The target was a bacterial nuclear transport factor 2 family protein.

Target sequence: MEKVEAYNKAWRLGVESNDFSLVDEIYHPDFKAVDAVSGVEVNIDAFKEALHTLKDSIIVTPAEALIENEDLLKAHRYNRYKEADIFNSVTVSLFYKDGKIINQETIFEELDYDPSQGRDWNWEDYE

Starting minibinder sequence: KRMRLKDFLEEKAKKLGISTEGVKKIFSEGNFILAIQLYIVLNKLEKSPDKEKVKKLVEELQEDLEKFEKGEITPQELFEKLQKIAEELEQ

Co-folded model of the target and the binder:
């Protein structure tokens, strides 16, 4: 719970205020994400750029923890692409070193349905 | 009928006069990281008021996607080229 709350708070501040100070605090200076399928390496600046550029085009839900321990946060969230009403399920595995996120693996899955249907939340809650 | 992200990005590429074969390859290889980075670049190109810069960078993007389609550059190399284009559009 503590790790997922810090993760969500850090990125929410980035979205709402273009202030990545909490992101810089929770991520290890040697952070890299490697895409398992392509081998593409992504650094933290690429994630900040994506968020900054796409904040008005994609609605992102807070992440919910699936697994949380000293070395790992596995969390899940949804994306909605507003222009085309496209939905993704996104699972992130965040690996920790010295209390900071040093590696990430991400699984994206495009959904055939709106995941907010029948749930206790609305996309408008996270715009 | 629900539009897929692939079709959406192909439409954006077409509006800029960019071939869709590189986009098809990104999705056929399951390369969602490249897909998102391409979406960033396409959004920035659509929103940029500098028409001469846009024309130049559309030509560069077309060339990079063609090289990727032909296997002349790797996914990592394409990702880095897309990042560079996005950076030029920030200025």
């Amino acid at each position: 719970m503590e790790k997922v709350e810090a993760y969500n708070k850090a990125w929410r501040l980035g979205v709402e205020s273009n202030d990545f100070s909490l992101v810089d605090e929770i991520y290890h200076p040697d952070f890299k994400a490697v895409d398992a399928v392509s081998g593409v390496e992504v650094n933290i600046d690429a994630f900040k750029e994506a968020l900054h550029t796409l904040k008005d085009s994609i609605i992102v839900t807070p992440a919910e923890a699936l697994i949380e321990n000293e070395d790992l946060l596995k969390a899940h969230r949804y994306n909605r692409y507003k222009e085309a009403d496209i939905f993704n399920s996104v699972t992130v595995s965040l690996f920790y070193k010295d209390g900071k996120i040093i590696n990430q693996e991400t699984i994206f899955e495009e959904l055939d349905y709106d995941p907010s249907q029948g749930r206790d939340w609305n996309w408008e809650d996270y715009e | 009928k629900r539009m897929r992200l692939k079709d959406f990005l192909e439409e954006k590429a077409k509006k800029l006069g960019i071939s869709t074969e590189g986009v098809k390859k990104i999705f056929s290889e399951g390369n969602f990281i490249l897909a998102i980075q391409l979406y960033i670049v396409l959004n920035k190109l659509e929103k940029s008021p500098d028409k001469e810069k846009v024309k130049k960078l559309v030509e560069e993007l077309q060339e990079d996607l063609e090289k990727f389609e032909k296997g002349e550059i790797t996914p990592q190399e394409l990702f880095e080229k897309l990042q560079k284009i996005a950076e030029e559009l920030e200025q």

All structures and binding outcomes described here were predicted by computer, and none was measured.

The first variant, F8M/F32L/P75D, was predicted to weaken binding relative to the starting design. In binder helix 1, M8 kept target E83 and I86 but lost A84, while L32 in helix 3 kept target F108 but lost N88. In helix 5, D75 only grazed target S38, where the proline had rested. Any of these thinner contacts could have been responsible, and the start remained the running best.

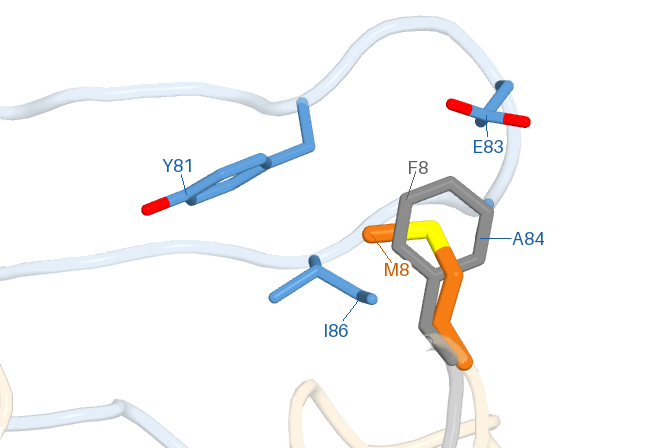
F8M beside target Y81, E83, A84 and I86, with the old side chain gray, the new one orange and target residues blue. These views use one predicted model apiece and draw its polar contacts as dashes; the text follows the consensus of the predictions, so the two can differ.

Y39L/I40R, in helix 3, gave a predicted loss. L39 still met target L54 and Y81 but gave up I58 and the hydrogen bond to E83. R40 formed a salt bridge with target E49 while abandoning A50 and L54. The new charge pair apparently could not compensate for the lost nonpolar packing.

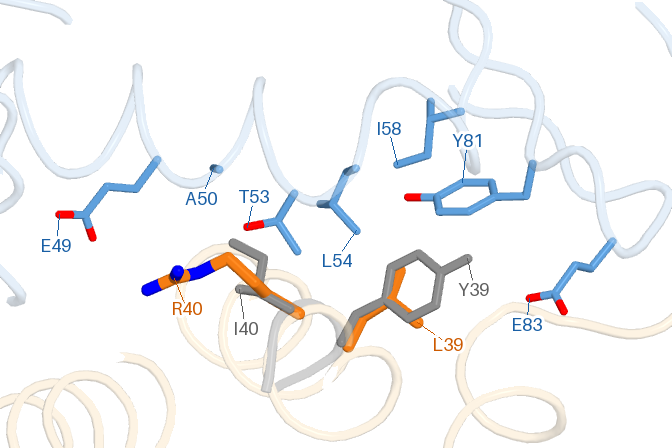
Y39L and I40R among target E49, A50, T53, L54, I58, Y81 and E83.

With I36R/Y39V, the modelled interface deteriorated. R36, in helix 3, left target Y81 for L54 and brought its positive charge near target R77. The short V39 retained only target Y81 from the tyrosine's partners. Both repulsion and reduced packing were plausible causes.

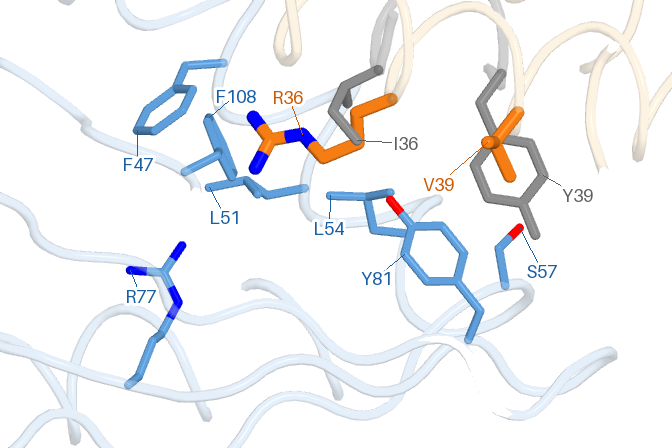
I36R and Y39V with target residues including L54, R77 and Y81.

M3F/R4L, in the binder's N-terminal loop, was predicted to impair binding. F3 settled against target I86, which the methionine had only brushed. L4 stayed on target E110 but could not keep the salt bridge to D112, suggesting that this acidic stretch favored a positive partner.

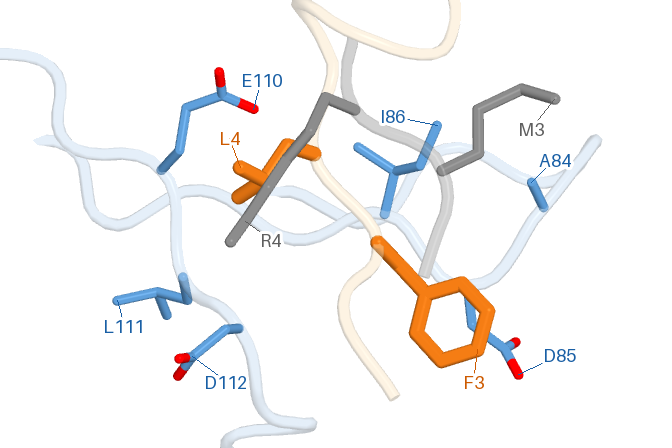
M3F and R4L near target A84, I86, E110 and D112.

A predicted loss followed I33M/Y39D/K44I, all in helix 3. M33 added contacts with target V42 and F47, and I44 kept target T53 without the salt bridge to E49. D39 hydrogen-bonded to target Y81 but lost the ring's packing, and binder F8 and K12 parted from target E83. Placing a carboxylate beside nonpolar target L54 and I58 was probably costly.

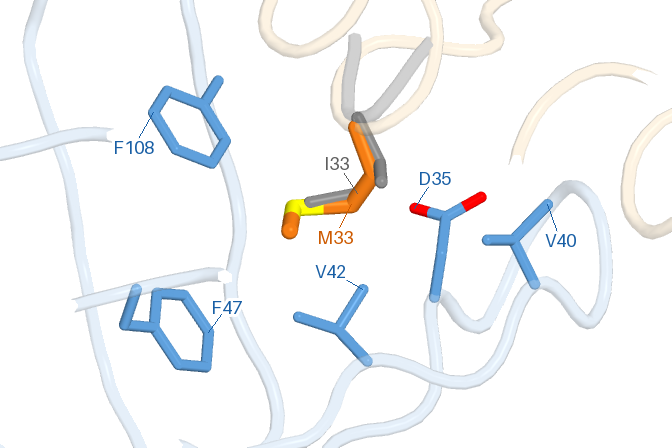
I33M with target D35, V40, V42, F47 and F108.

I33V/K44L was predicted to improve binding and became the running best. V33 kept target D35 and added V40, a natural partner for a small hydrophobic side chain. L44 lay against target T53, giving up the lysine's salt bridge to E49. Elsewhere, binder R4 gained a salt bridge to target E110, binder Y39 reached target S57, and binder E90 hydrogen-bonded to target T53. Neither swap could be credited alone, and both were carried forward.

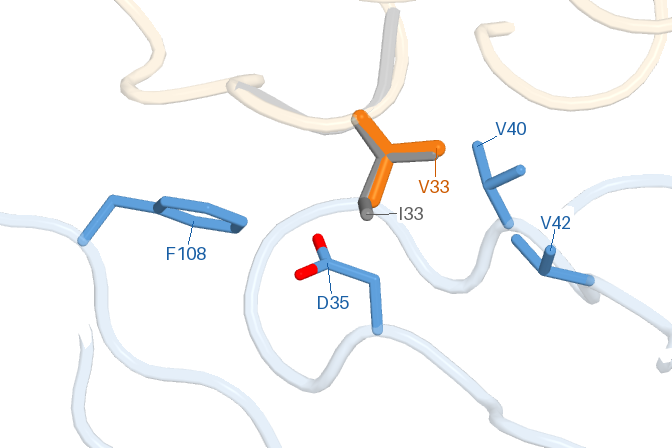
I33V with target D35, V40, V42 and F108.

E29K/Y39F left predicted binding about the same and was not kept. Binder position 29, in helix 2, only skimmed target V37 with either charge. F39 preserved the packing against target L54, S57, I58 and Y81 while losing the hydrogen bond to E83. The ring therefore seemed to matter more than its hydroxyl.

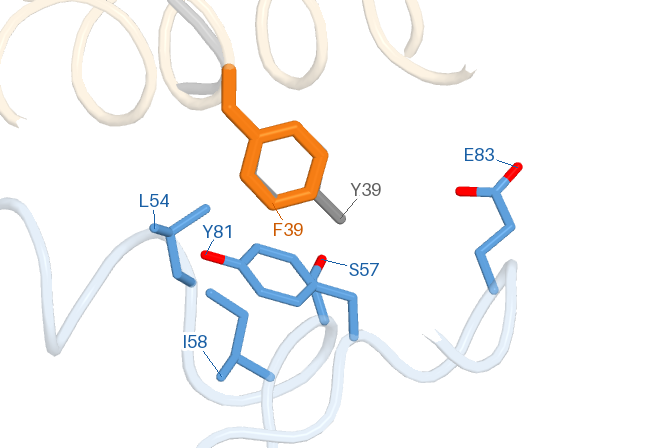
Y39F among target L54, S57, I58, Y81 and E83.

M3I/Q76Y produced a large predicted loss. I3 remained as peripheral as the methionine. In helix 5, Y76 leaned on target V40 in place of the glutamine's hydrogen bond to the backbone of target E41. Losing that polar anchor was the likelier explanation, although the swap was not tested alone.

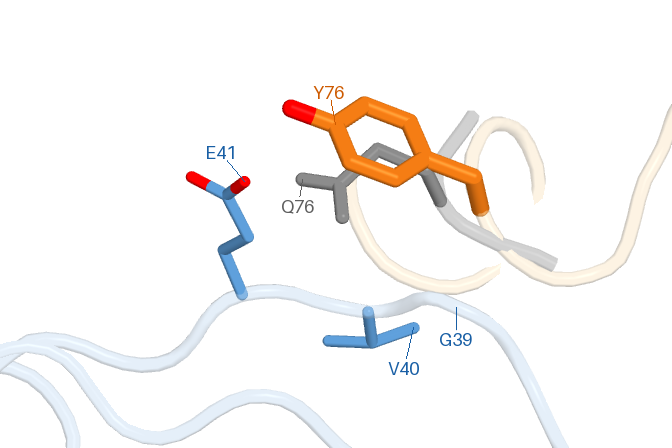
Q76Y beside target G39, V40 and E41.

L44F/F79Y was predicted to weaken binding. F44 touched target T53 as the leucine had, and Y79 in helix 5 kept target V40 and added V42. Binder E90 lost its hydrogen bond to target T53, perhaps because of the bulkier ring at 44, but the contacts offered no clear explanation.

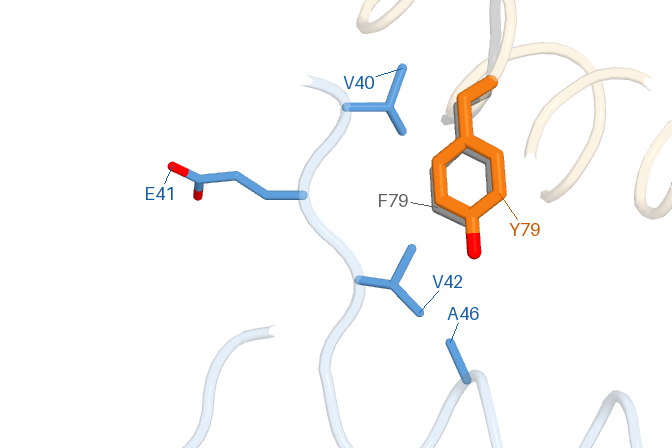
F79Y near target V40, E41, V42 and A46.

The modelled interface deteriorated sharply with F32V/Y39F/F79L. V32 lost target N88, F39 lost target S57 and the hydrogen bond to E83, and L79 still met target V40. Since Y39F had been tolerated earlier, suspicion fell on the smaller side chains at 32 and 79, or on the combination.

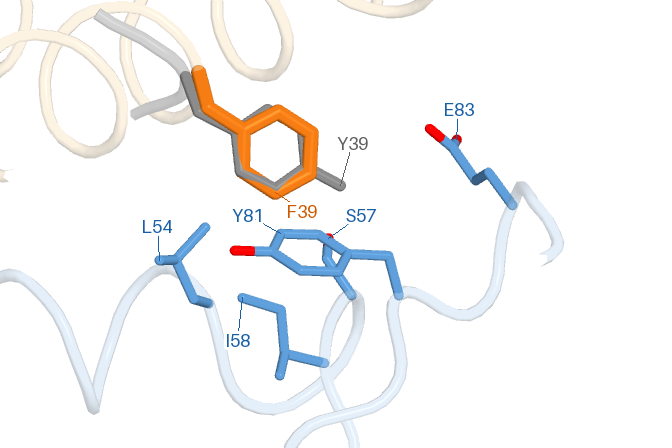
Y39F with target L54, S57, I58, Y81 and E83.

L38V/N43L/E90R brought a predicted gain and became the running best. In helix 3, position 38 had no lasting target contact before or after, and position 43 stayed at the fringe of target L54, S57 and E83. In helix 5, E90 had sat near the like-charged target E49. R90 instead lay along it and formed a salt bridge, while keeping the hydrogen bond to target T53. Turning repulsion into attraction was the most evident explanation, though the swaps were tested and carried forward together.

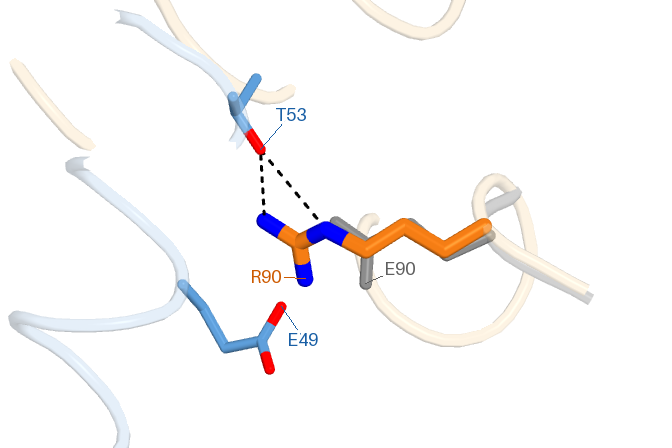
E90R beside target E49 and T53.

G30T/I40F/P75E was predicted to impair binding severely. Loop residue T30, like the glycine, hardly reached target V37. F40 shifted from target A50 and L54 toward E49, E75 lost target S38, and binder R90 lost its hydrogen bond to target T53. This echoed the earlier swaps at 40 and 75, suggesting that isoleucine and proline fitted those sites better.

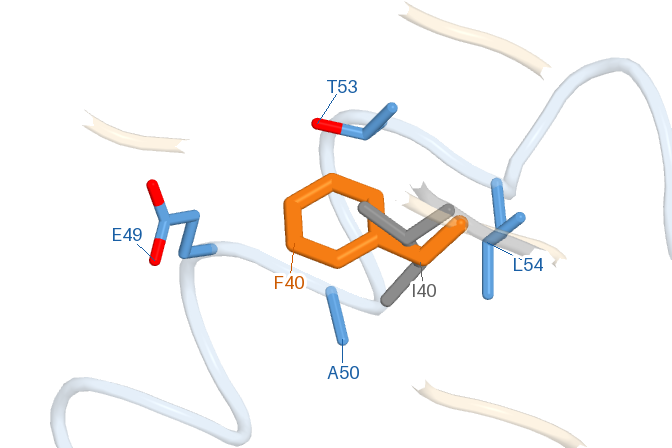
I40F with target E49, A50, T53 and L54.

With F32Q/E87K, predicted binding was essentially unchanged, and the running best stood. Q32 rested on target F108 as the phenylalanine had, and position 87 in helix 5 made no steady target contact either way. Binder I36 moved from target Y81 to F108 without evident cost. An aromatic ring at 32 appeared dispensable.

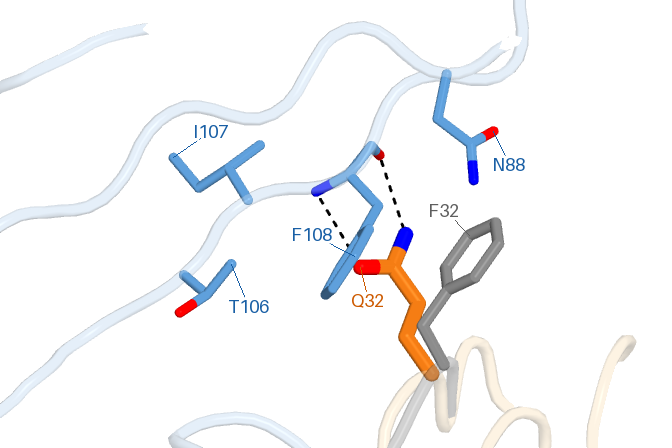
F32Q near target N88, T106, I107 and F108.

K12H/Q83S/R90F led to a large predicted loss. H12, in helix 1, lost the salt bridge to target E83, and binder S83, in helix 5, gave up a faint contact with target A46. F90 lay against target H52 and T53 but lacked the arginine's salt bridge and hydrogen bond. New backbone hydrogen bonds from the binder's N-terminal loop apparently could not offset the removal of positive charges facing target E83 and E49.

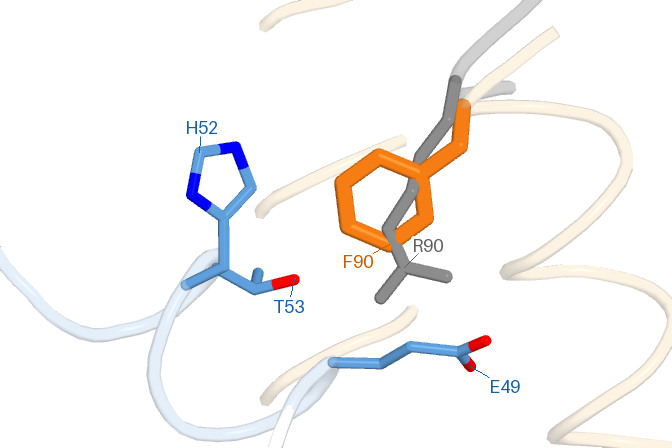
R90F beside target E49, H52 and T53.

F8W/F32Q was predicted to weaken binding. Q32 again held target F108, but W8 kept only target A84, losing E83 and I86, and binder K12 lost its salt bridge to target E83. Because F32Q had been tolerated, the tryptophan was the probable cause, perhaps being too bulky to sit as phenylalanine did.

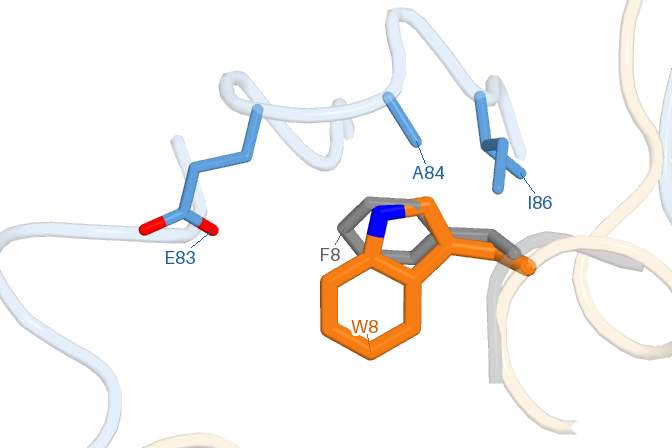
F8W with target E83, A84 and I86.

R4K/Y39S/P75H made the modelled interface deteriorate markedly. K4 kept the salt bridge to target D112 but not the one to E110, and H75 still met target S38. S39 lost target L54, I58 and E83 and scarcely reached Y81. This fitted the losses seen whenever the ring at 39 was removed, though the other swaps may have contributed.

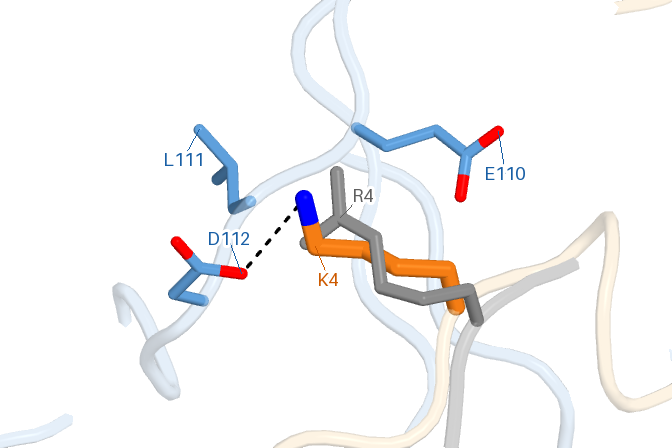
R4K beside target E110, L111 and D112.

E21D/F32Q made no appreciable difference to predicted binding and was not adopted. Position 21, in helix 2, had no stable target contact with either side chain. Q32 stayed on target F108 while binder I36 again moved from target Y81 to F108, supporting the view that this rearrangement was harmless.

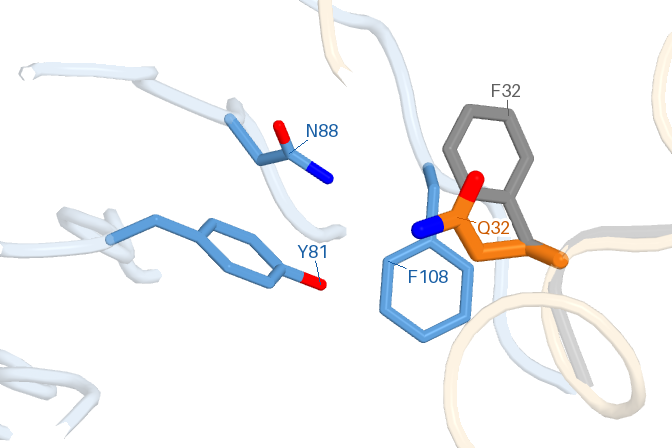
F32Q with target Y81, N88 and F108.

The overall best design carried I33V/L38V/N43L/K44L/E90R. It showed a large predicted gain over the start, and its interface was modelled with confidence.

Final sequence: KRMRLKDFLEEKAKKLGISTEGVKKIFSEGNFVLAIQVYIVLLLLEKSPDKEKVKKLVEELQEDLEKFEKGEITPQELFEKLQKIAEELRQ

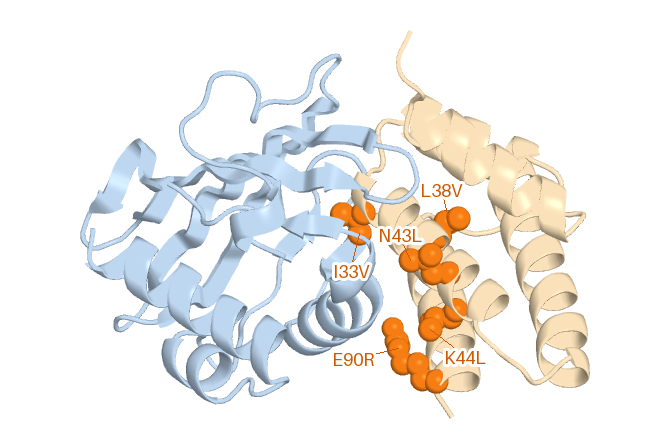
The final complex, with the target pale blue, the binder pale orange and the side chains that differ from the start as orange spheres.

The predictions favored a hydrophobic center on binder helix 3, although every preference was inferred from combined swaps. That center comprised an aromatic ring at 39 against target L54, I58 and Y81, isoleucine at 40 against target A50, T53 and L54, and aliphatic side chains at 33, 36 and 44. Around it, the favored design kept F8 on target E83, A84 and I86, P75 on target S38, F79 on target V40 and V42, and Q76 bonded to the backbone of target E41. Binder R2 and L5 also hydrogen-bonded to the target backbone but were never varied.

At the acidic edges, the predictions favored positive side chains: binder R4 for target E110 and D112, binder K12 for target E83, and binder R90 for target E49. Glutamine at 32 and phenylalanine at 39 could be tolerated. The changes to avoid, judging by the predicted losses, were removing the ring at 39, stripping those positive charges, putting charge at 36, 40 or 75, and introducing bulkier aromatics at 8, 40, 44 or 76.